# Designing an antibody Fv against an Ohr peroxiredoxin

The target is an Ohr subfamily peroxiredoxin from Lactobacillales.

Target sequence: MDLFQNKALYHTEIVNADGLPGQVYVDEPHGLRLPVSSPLDSQAVGTNPEQLIGMALATCLNATIQAEEDRRGIPHQSQVRVVVELSKGSQGFEFFVDGQIMLPHLEQNQAEEFLKIAERRCPVSKLLAGSPNVKIRLVSPSN

Starting heavy (HC) and light (LC) chains, each numbered sequentially: VH: EVQLVESGGGLVQPGGSLRLSCAASGYTISDDIIHWVRQAPGKGLEWIGGIDLVLNITIFSPKFKGRFTISADTSKNTAYLQMNSLRAEDTAVYYCARLNDVNAFAYWGQGTLVTVSS VL: DIQMTQSPSSLSASVGDRVTITCRASSSISSLRVHWYQQKPGKAPKLLIYSASFLESGVPSRFSGSRSGTDFTLTISSLQPEDFATYYCQQSRRRSTFGQGTKVEIK

In silico complex, binder last:
Amino acid sequence: MDLFQNKALYHTEIVNADGLPGQVYVDEPHGLRLPVSSPLDSQAVGTNPEQLIGMALATCLNATIQAEEDRRGIPHQSQVRVVVELSKGSQGFEFFVDGQIMLPHLEQNQAEEFLKIAERRCPVSKLLAGSPNVKIRLVSPSN
Amino acid sequence: EVQLVESGGGLVQPGGSLRLSCAASGYTISDDIIHWVRQAPGKGLEWIGGIDLVLNITIFSPKFKGRFTISADTSKNTAYLQMNSLRAEDTAVYYCARLNDVNAFAYWGQGTLVTVSS
Amino acid sequence: DIQMTQSPSSLSASVGDRVTITCRASSSISSLRVHWYQQKPGKAPKLLIYSASFLESGVPSRFSGSRSGTDFTLTISSLQPEDFATYYCQQSRRRSTFGQGTKVEIK
């Protein structure tokens, strides 16, 4: 199925029929099924949209970085941390996303160029491009 | 239109040196990684190494480290393979190649033949 | 470095035959890093399949790729005259290595 006139390399369908609380699942036999709830619920069980967004960006960004390390023959030593916050903005509830990339095996100038390449090639980063609420940046390794 | 064109092949005596060129057009090599692959007559493909001009890194197959050097001149949009102390077993067609976004060699030059014999 | 052991080294087949070529990796490797190439005499290699199972643009659907453990397989479902060539697998994790090649000849 080609939603945007491109031949798809991968197709998946995700369903939530409950809202929150409830479940979200991959619509196939034995597909992944996760309980979901509001992060504002003190008795919350399961994951939430904030965590799912954070997991998607952290995973895709570090996989993109790994591919760039592979094509250059350097060891995979990068780490990605994504902070996601729910806050009230001028238009109601909004998510704010801070993608933090650590590249301890690269010198600063090299790390800055590597970040630009990774951001340009990461599909999730491209999907989120244009949002003022999303920032992706280098961070220094902690001692 | 992306093109890679190798040149500089020819006949050389054992112990000699030769410099191959890989001229690129249709894109700028300073944003990319250029690889060298060779193929001896009737034999398989053998990866030699590559140069990344974005991070200024070179990587070599352990077999070729020491005798072969990879460099580039961004003002000429050209990568080079310097081969020293050549031996008969270095006789091969030498290709330059470029990776696609999933790290497969999607772009190849036509190859240049190096023959090492007396 | 991960070595790719390709089999068979050659085979003879007729137009219409199903052809299967196997590459075994010396250790575990992601399918994302295994690719297949076709090479005709006097020509540069041509990318056929990337990331084990995805066809490069313009490659006919009779070509397919799959994986079972460390074994990667290229299949031609119905061999055509233009498919007589040598086929190589390649791994691209860090330092690239190629299989030794499989020559497919007309019977």

All structures here are computed, so every effect on binding is a prediction rather than a measurement.

## CDR-H2 and CDR-H3

Step 1. What would you expect HC L55Q to do to the strength of binding, if anything?

Prediction: Probably weaken it. HC Leu55 rests against the target's Arg72, Gln110 and Phe114, with a backbone hydrogen bond to Gln110. The glutamine variant has no reliable modelled pose, but a polar amide plausibly suits this partly greasy patch less well.

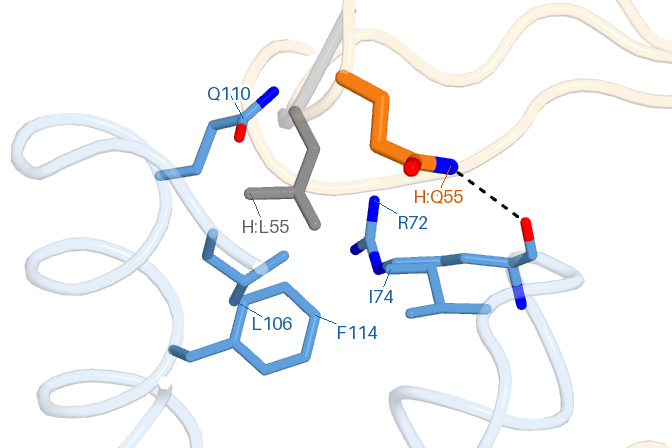
HC L55Q near target Arg72, Gln110 and Phe114, with the old side chain gray, the new one orange and target residues blue. Dashes in these pictures mark polar contacts in a single prediction; the text goes by what most predictions agree on, which may be fewer bonds.

Step 2. How would you describe the impact of HC N103W on binding?

Prediction: Negative, most likely. HC Asn103 hydrogen-bonds to the target's Ala67 backbone and to Arg71, which it also lies against. With tryptophan, the complex cannot be placed with confidence; the ring may be too bulky.

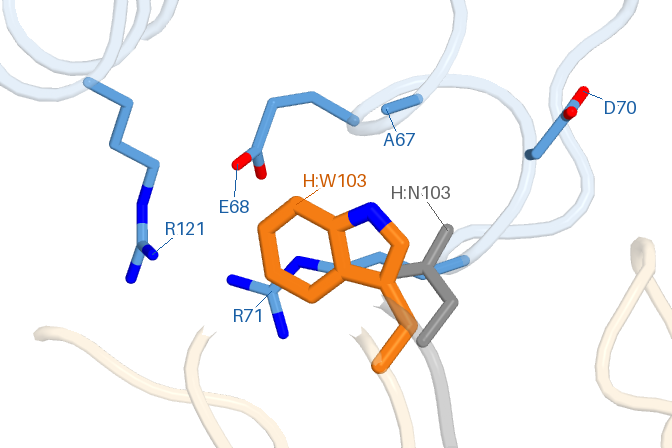
HC N103W near target Ala67, Asp70 and Arg71.

Step 3. Is HC I59M an upgrade?

Prediction: No, more of a sidegrade. Methionine trades isoleucine's contact with target Gly73 for one with Arg72, while HC Ile57 picks up target Ile74. The exchange seems to even out, and the starting design remains the incumbent, the best so far.

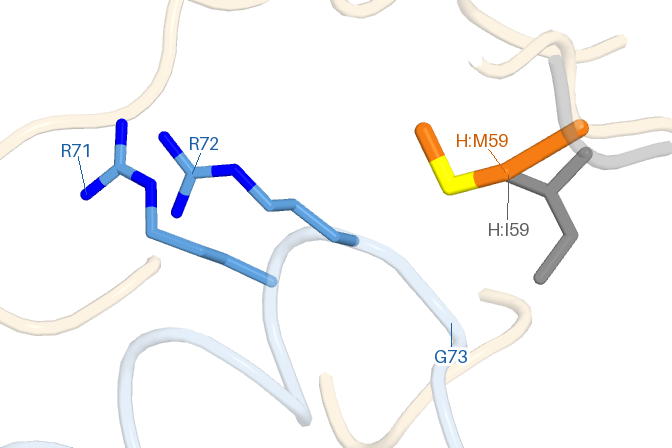
HC I59M near target Arg72 and Gly73.

## CDR-L3 and CDR-H1

Step 4. What should LC R94G do to binding?

Prediction: Probably strengthen it. Arginine leans on target Gly73, whereas glycine makes a backbone hydrogen bond to Asp70. HC His35 gains a hydrogen bond to the target's Arg71 backbone, HC Leu55 reaches Glu113 and HC Ile57 reaches Gln110, though contacts with target Ile117 and Leu9 disappear. Shedding the long side chain may let the Fv settle better. This variant becomes the incumbent.

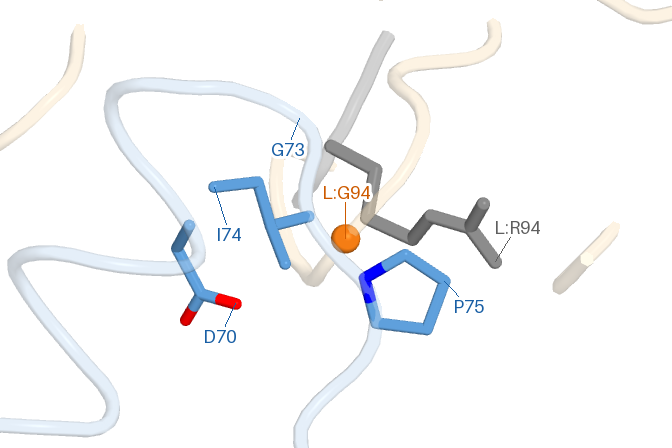
LC R94G near target Asp70 and Gly73.

Step 5. What is the impact of HC I33F on binding?

Prediction: Most likely negative. Both side chains contact target Arg71 and Arg72, but with phenylalanine the pose shifts. Despite some gains, including contact with target Ile117, the HC His35 hydrogen bond is lost, along with packing on target Gln110 and Gly73. The larger ring probably displaces its neighbours, so isoleucine stays.

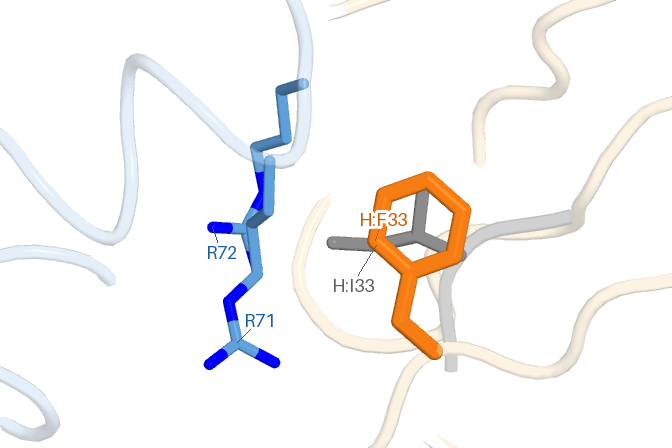
HC I33F near target Arg71 and Arg72.

## CDR-H2 and the surrounding loops

Step 6. Is HC I57L an upgrade?

Prediction: Yes, an upgrade, and it is carried forward. Isoleucine sits against target Gln110, while leucine only grazes Ile74, Leu106 and Gln110. HC Asn56 gains a backbone hydrogen bond to Gln110, and HC Ile59 leaves target Gly73. The benefit may come from how the loop sits more than from leucine's own packing.

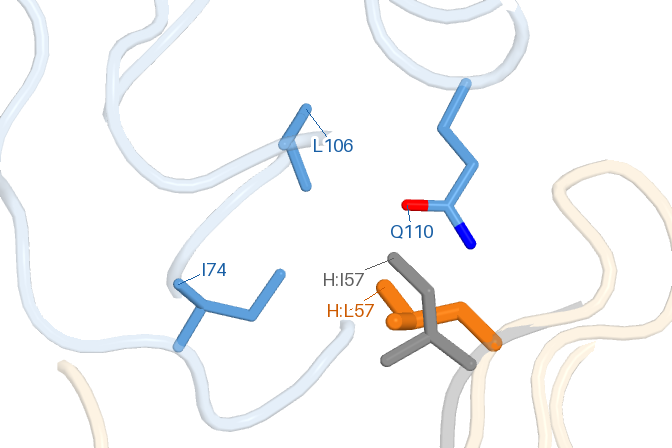
HC I57L near target Ile74, Leu106 and Gln110.

Step 7. What would you expect HC I33W, L55Y and N103Q, together with LC R95Y, to do to binding?

Prediction: Probably weaken it greatly. In the incumbent, HC Ile33 and Asn103 engage target Arg71, HC Leu55 covers Arg72, Glu113 and Phe114, and LC Arg95 lies on Pro75. The variant yields no trustworthy pose. Crowding by three new aromatic side chains is plausible, but no single change can be blamed, and none is kept.

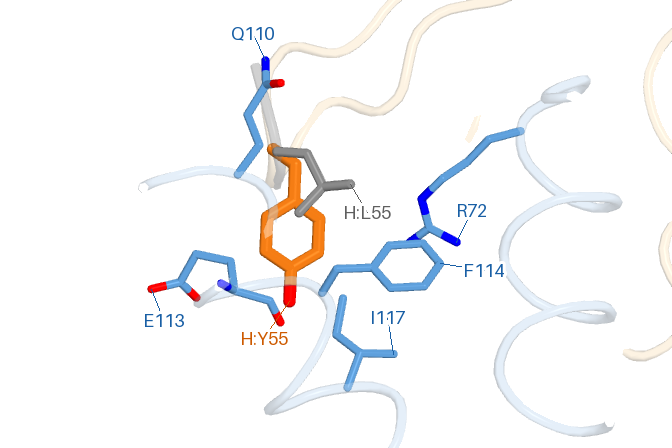
HC L55Y near target Arg72, Glu113 and Phe114, with the variant laid onto the incumbent's pose.

Step 8. How would you describe the effect of HC I59V on binding?

Prediction: Positive, most likely, so valine joins the incumbent. Isoleucine by now touches target Ile74, and valine does the same with one carbon fewer. Elsewhere, LC Arg33 loses contact with target Ala67. These contacts do not explain the improvement.

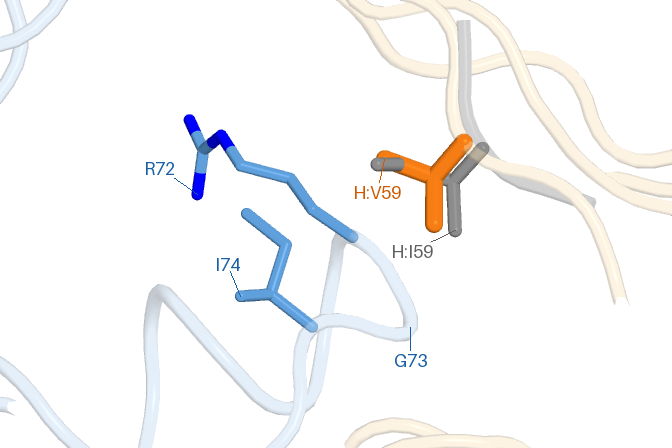
HC I59V near target Gly73 and Ile74.

Step 9. Is HC L55F an upgrade?

Prediction: No, a downgrade. Phenylalanine keeps target Arg72 and Glu113 but exchanges Phe114 for Ile117. HC Asn103 gains contact with target Asp70, yet its hydrogen bond to Arg71 disappears, as does that from HC Asn56 to Gln110. Taken with step 1, this suggests that the site needs leucine's shape as well as its hydrophobicity.

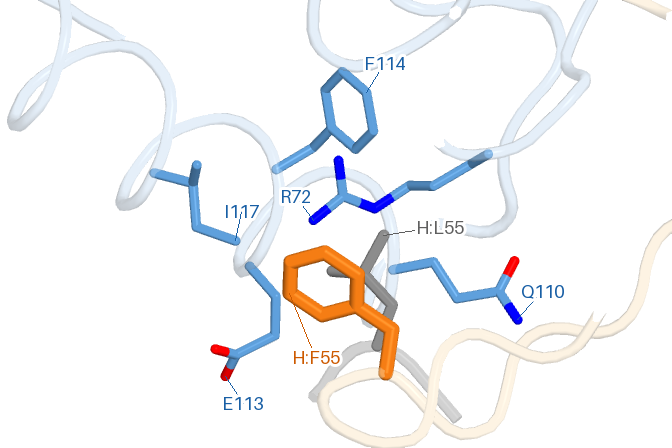
HC L55F near target Arg72, Glu113, Phe114 and Ile117.

## The CDR3 loops at Asp70 and Arg71

Step 10. What should HC D32S, L99Y and N103V, together with LC S96P, do to binding?

Prediction: Probably strengthen it, and all four enter the incumbent. HC Tyr99 lies against target Arg71, as leucine does, and an aromatic face can suit arginine's flat charged group. HC Val103 gives up asparagine's hydrogen bonds and packs against Asp70 and Arg71. LC Pro96 brushes target Gly73, where serine has no lasting contact, and HC position 32 has none with either residue. The credit cannot be divided, but the Asn103 hydrogen bonds appear dispensable in this setting.

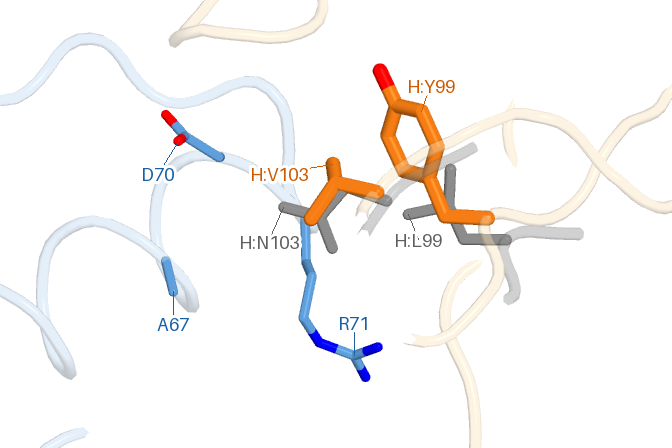
HC N103V and L99Y near target Ala67, Asp70 and Arg71.

Step 11. What is the combined impact of HC Y99F and V103A with LC R93N and G94F?

Prediction: Most likely negative, so the incumbent stands. LC Arg93 contacts target Gln66 and forms a salt bridge with Asp70, which asparagine merely skims. HC Ala103 keeps Arg71 but loses Asp70. HC Phe99 adds a backbone hydrogen bond to Arg71, and LC Phe94 retains the backbone bond to Asp70 while spreading over Gly73, Ile74 and Pro75.

Elsewhere, HC Asn100 bonds to target Arg71 and HC Asp101 pairs with Arg121, but HC Val59 and LC Arg95 lose Ile74 and Pro75. A looser hold on Asp70 may outweigh the gains, though no change is tested alone.

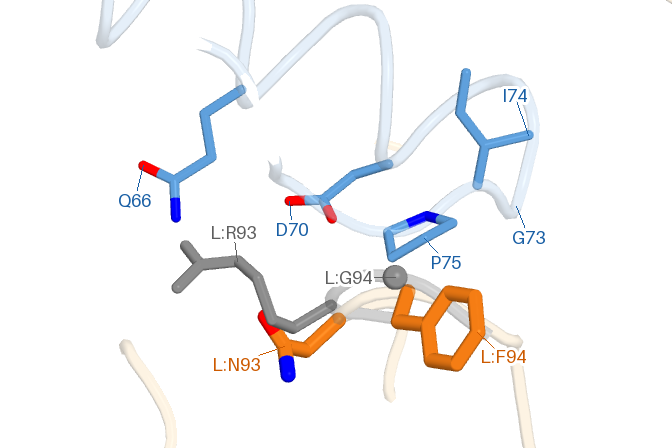
LC G94F and R93N near target Gln66, Asp70, Gly73, Ile74 and Pro75.

## Charge in CDR-H2

Step 12. Is HC L55E an upgrade?

Prediction: No, a large downgrade. Glutamate loses leucine's contacts with target Arg72 and Phe114 and sits against Glu113, which is also negative. Repulsion probably compounds the loss of hydrophobic packing.

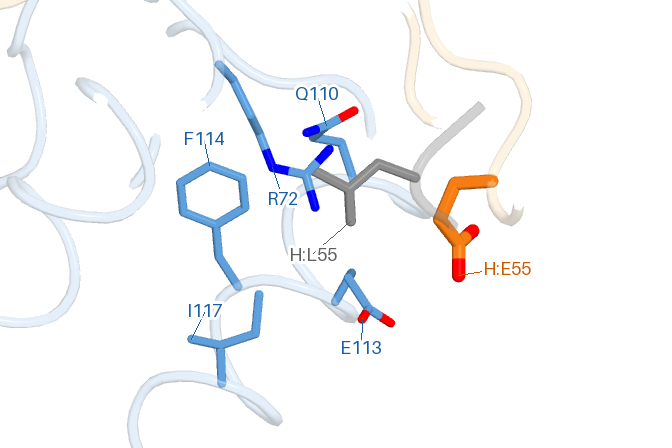
HC L55E near target Arg72, Glu113 and Phe114.

Step 13. What would you expect HC D52E to do to binding?

Prediction: Probably weaken it, so aspartate stays. Both acids touch target Arg72 and form a salt bridge with it. With glutamate, however, HC Leu57 loses target Gln110 and HC Val59 loses Ile74. The extra methylene may push the loop out of position.

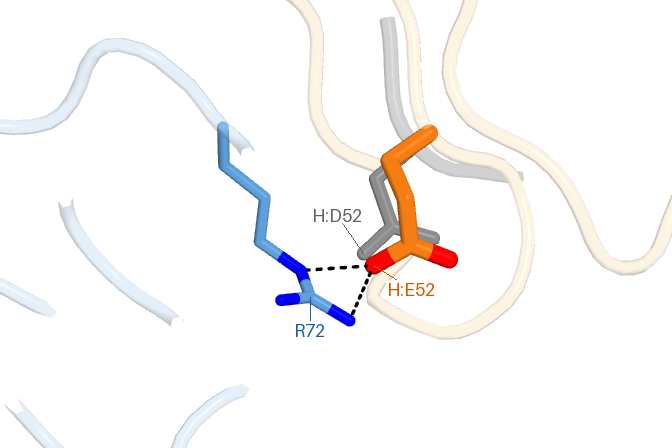
HC D52E beside target Arg72.

Step 14. How would you describe the impact of HC N56D on binding?

Prediction: Negligible, most likely, and the incumbent keeps asparagine. The hydrogen bond to target Gln110 comes from the backbone and survives, which may explain the tolerance. Elsewhere, HC Asn100 gains a backbone bond to target Arg71 while HC Val103 loses contact with it.

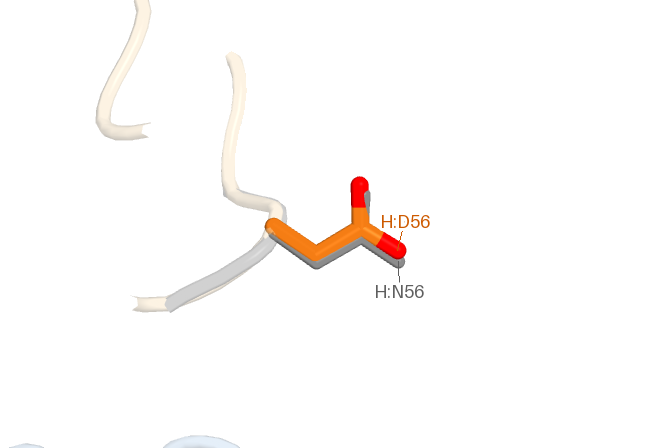
HC N56D, with no target residue close enough to be drawn.

## What the target wants from a binder

The best design is the one from step 10, carrying HC D32S, I57L, I59V, L99Y and N103V with LC R94G and S96P. Its modelled interface is confident, and it is predicted to bind far better than the starting design.

Final sequences: VH: EVQLVESGGGLVQPGGSLRLSCAASGYTISDSIIHWVRQAPGKGLEWIGGIDLVLNLTVFSPKFKGRFTISADTSKNTAYLQMNSLRAEDTAVYYCARYNDVVAFAYWGQGTLVTVSS VL: DIQMTQSPSSLSASVGDRVTITCRASSSISSLRVHWYQQKPGKAPKLLIYSASFLESGVPSRFSGSRSGTDFTLTISSLQPEDFATYYCQQSRGRPTFGQGTKVEIK

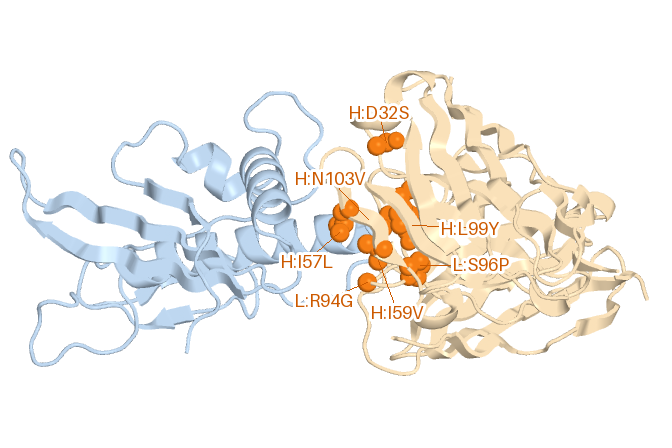
The whole final complex, with the target pale blue, the binder pale orange and side chains that differ from the start as orange spheres.

The predictions favor a close fit around the target's helical Asp70, Arg71 and Arg72. Asp70 takes salt bridges from LC Arg33 and Arg93 and a backbone hydrogen bond from LC position 94, where glycine does better than arginine. Arg71 is surrounded by HC Ile33, Tyr99 and Val103, the last two supported only as part of a group, while HC His35 bonds to its backbone. Arg72 pairs best with the shorter acid at HC position 52.

Beside this core, the predictions favor modest aliphatic side chains: HC Leu55 against target Arg72, Glu113 and Phe114, HC Leu57 against Leu106 and Gln110, and HC Val59 against Ile74. HC position 56 accepts asparagine or aspartate. They argue against large rings at HC positions 33, 55 and 103, and against polar replacements for HC Leu55, above all a negative charge next to the target's Glu113.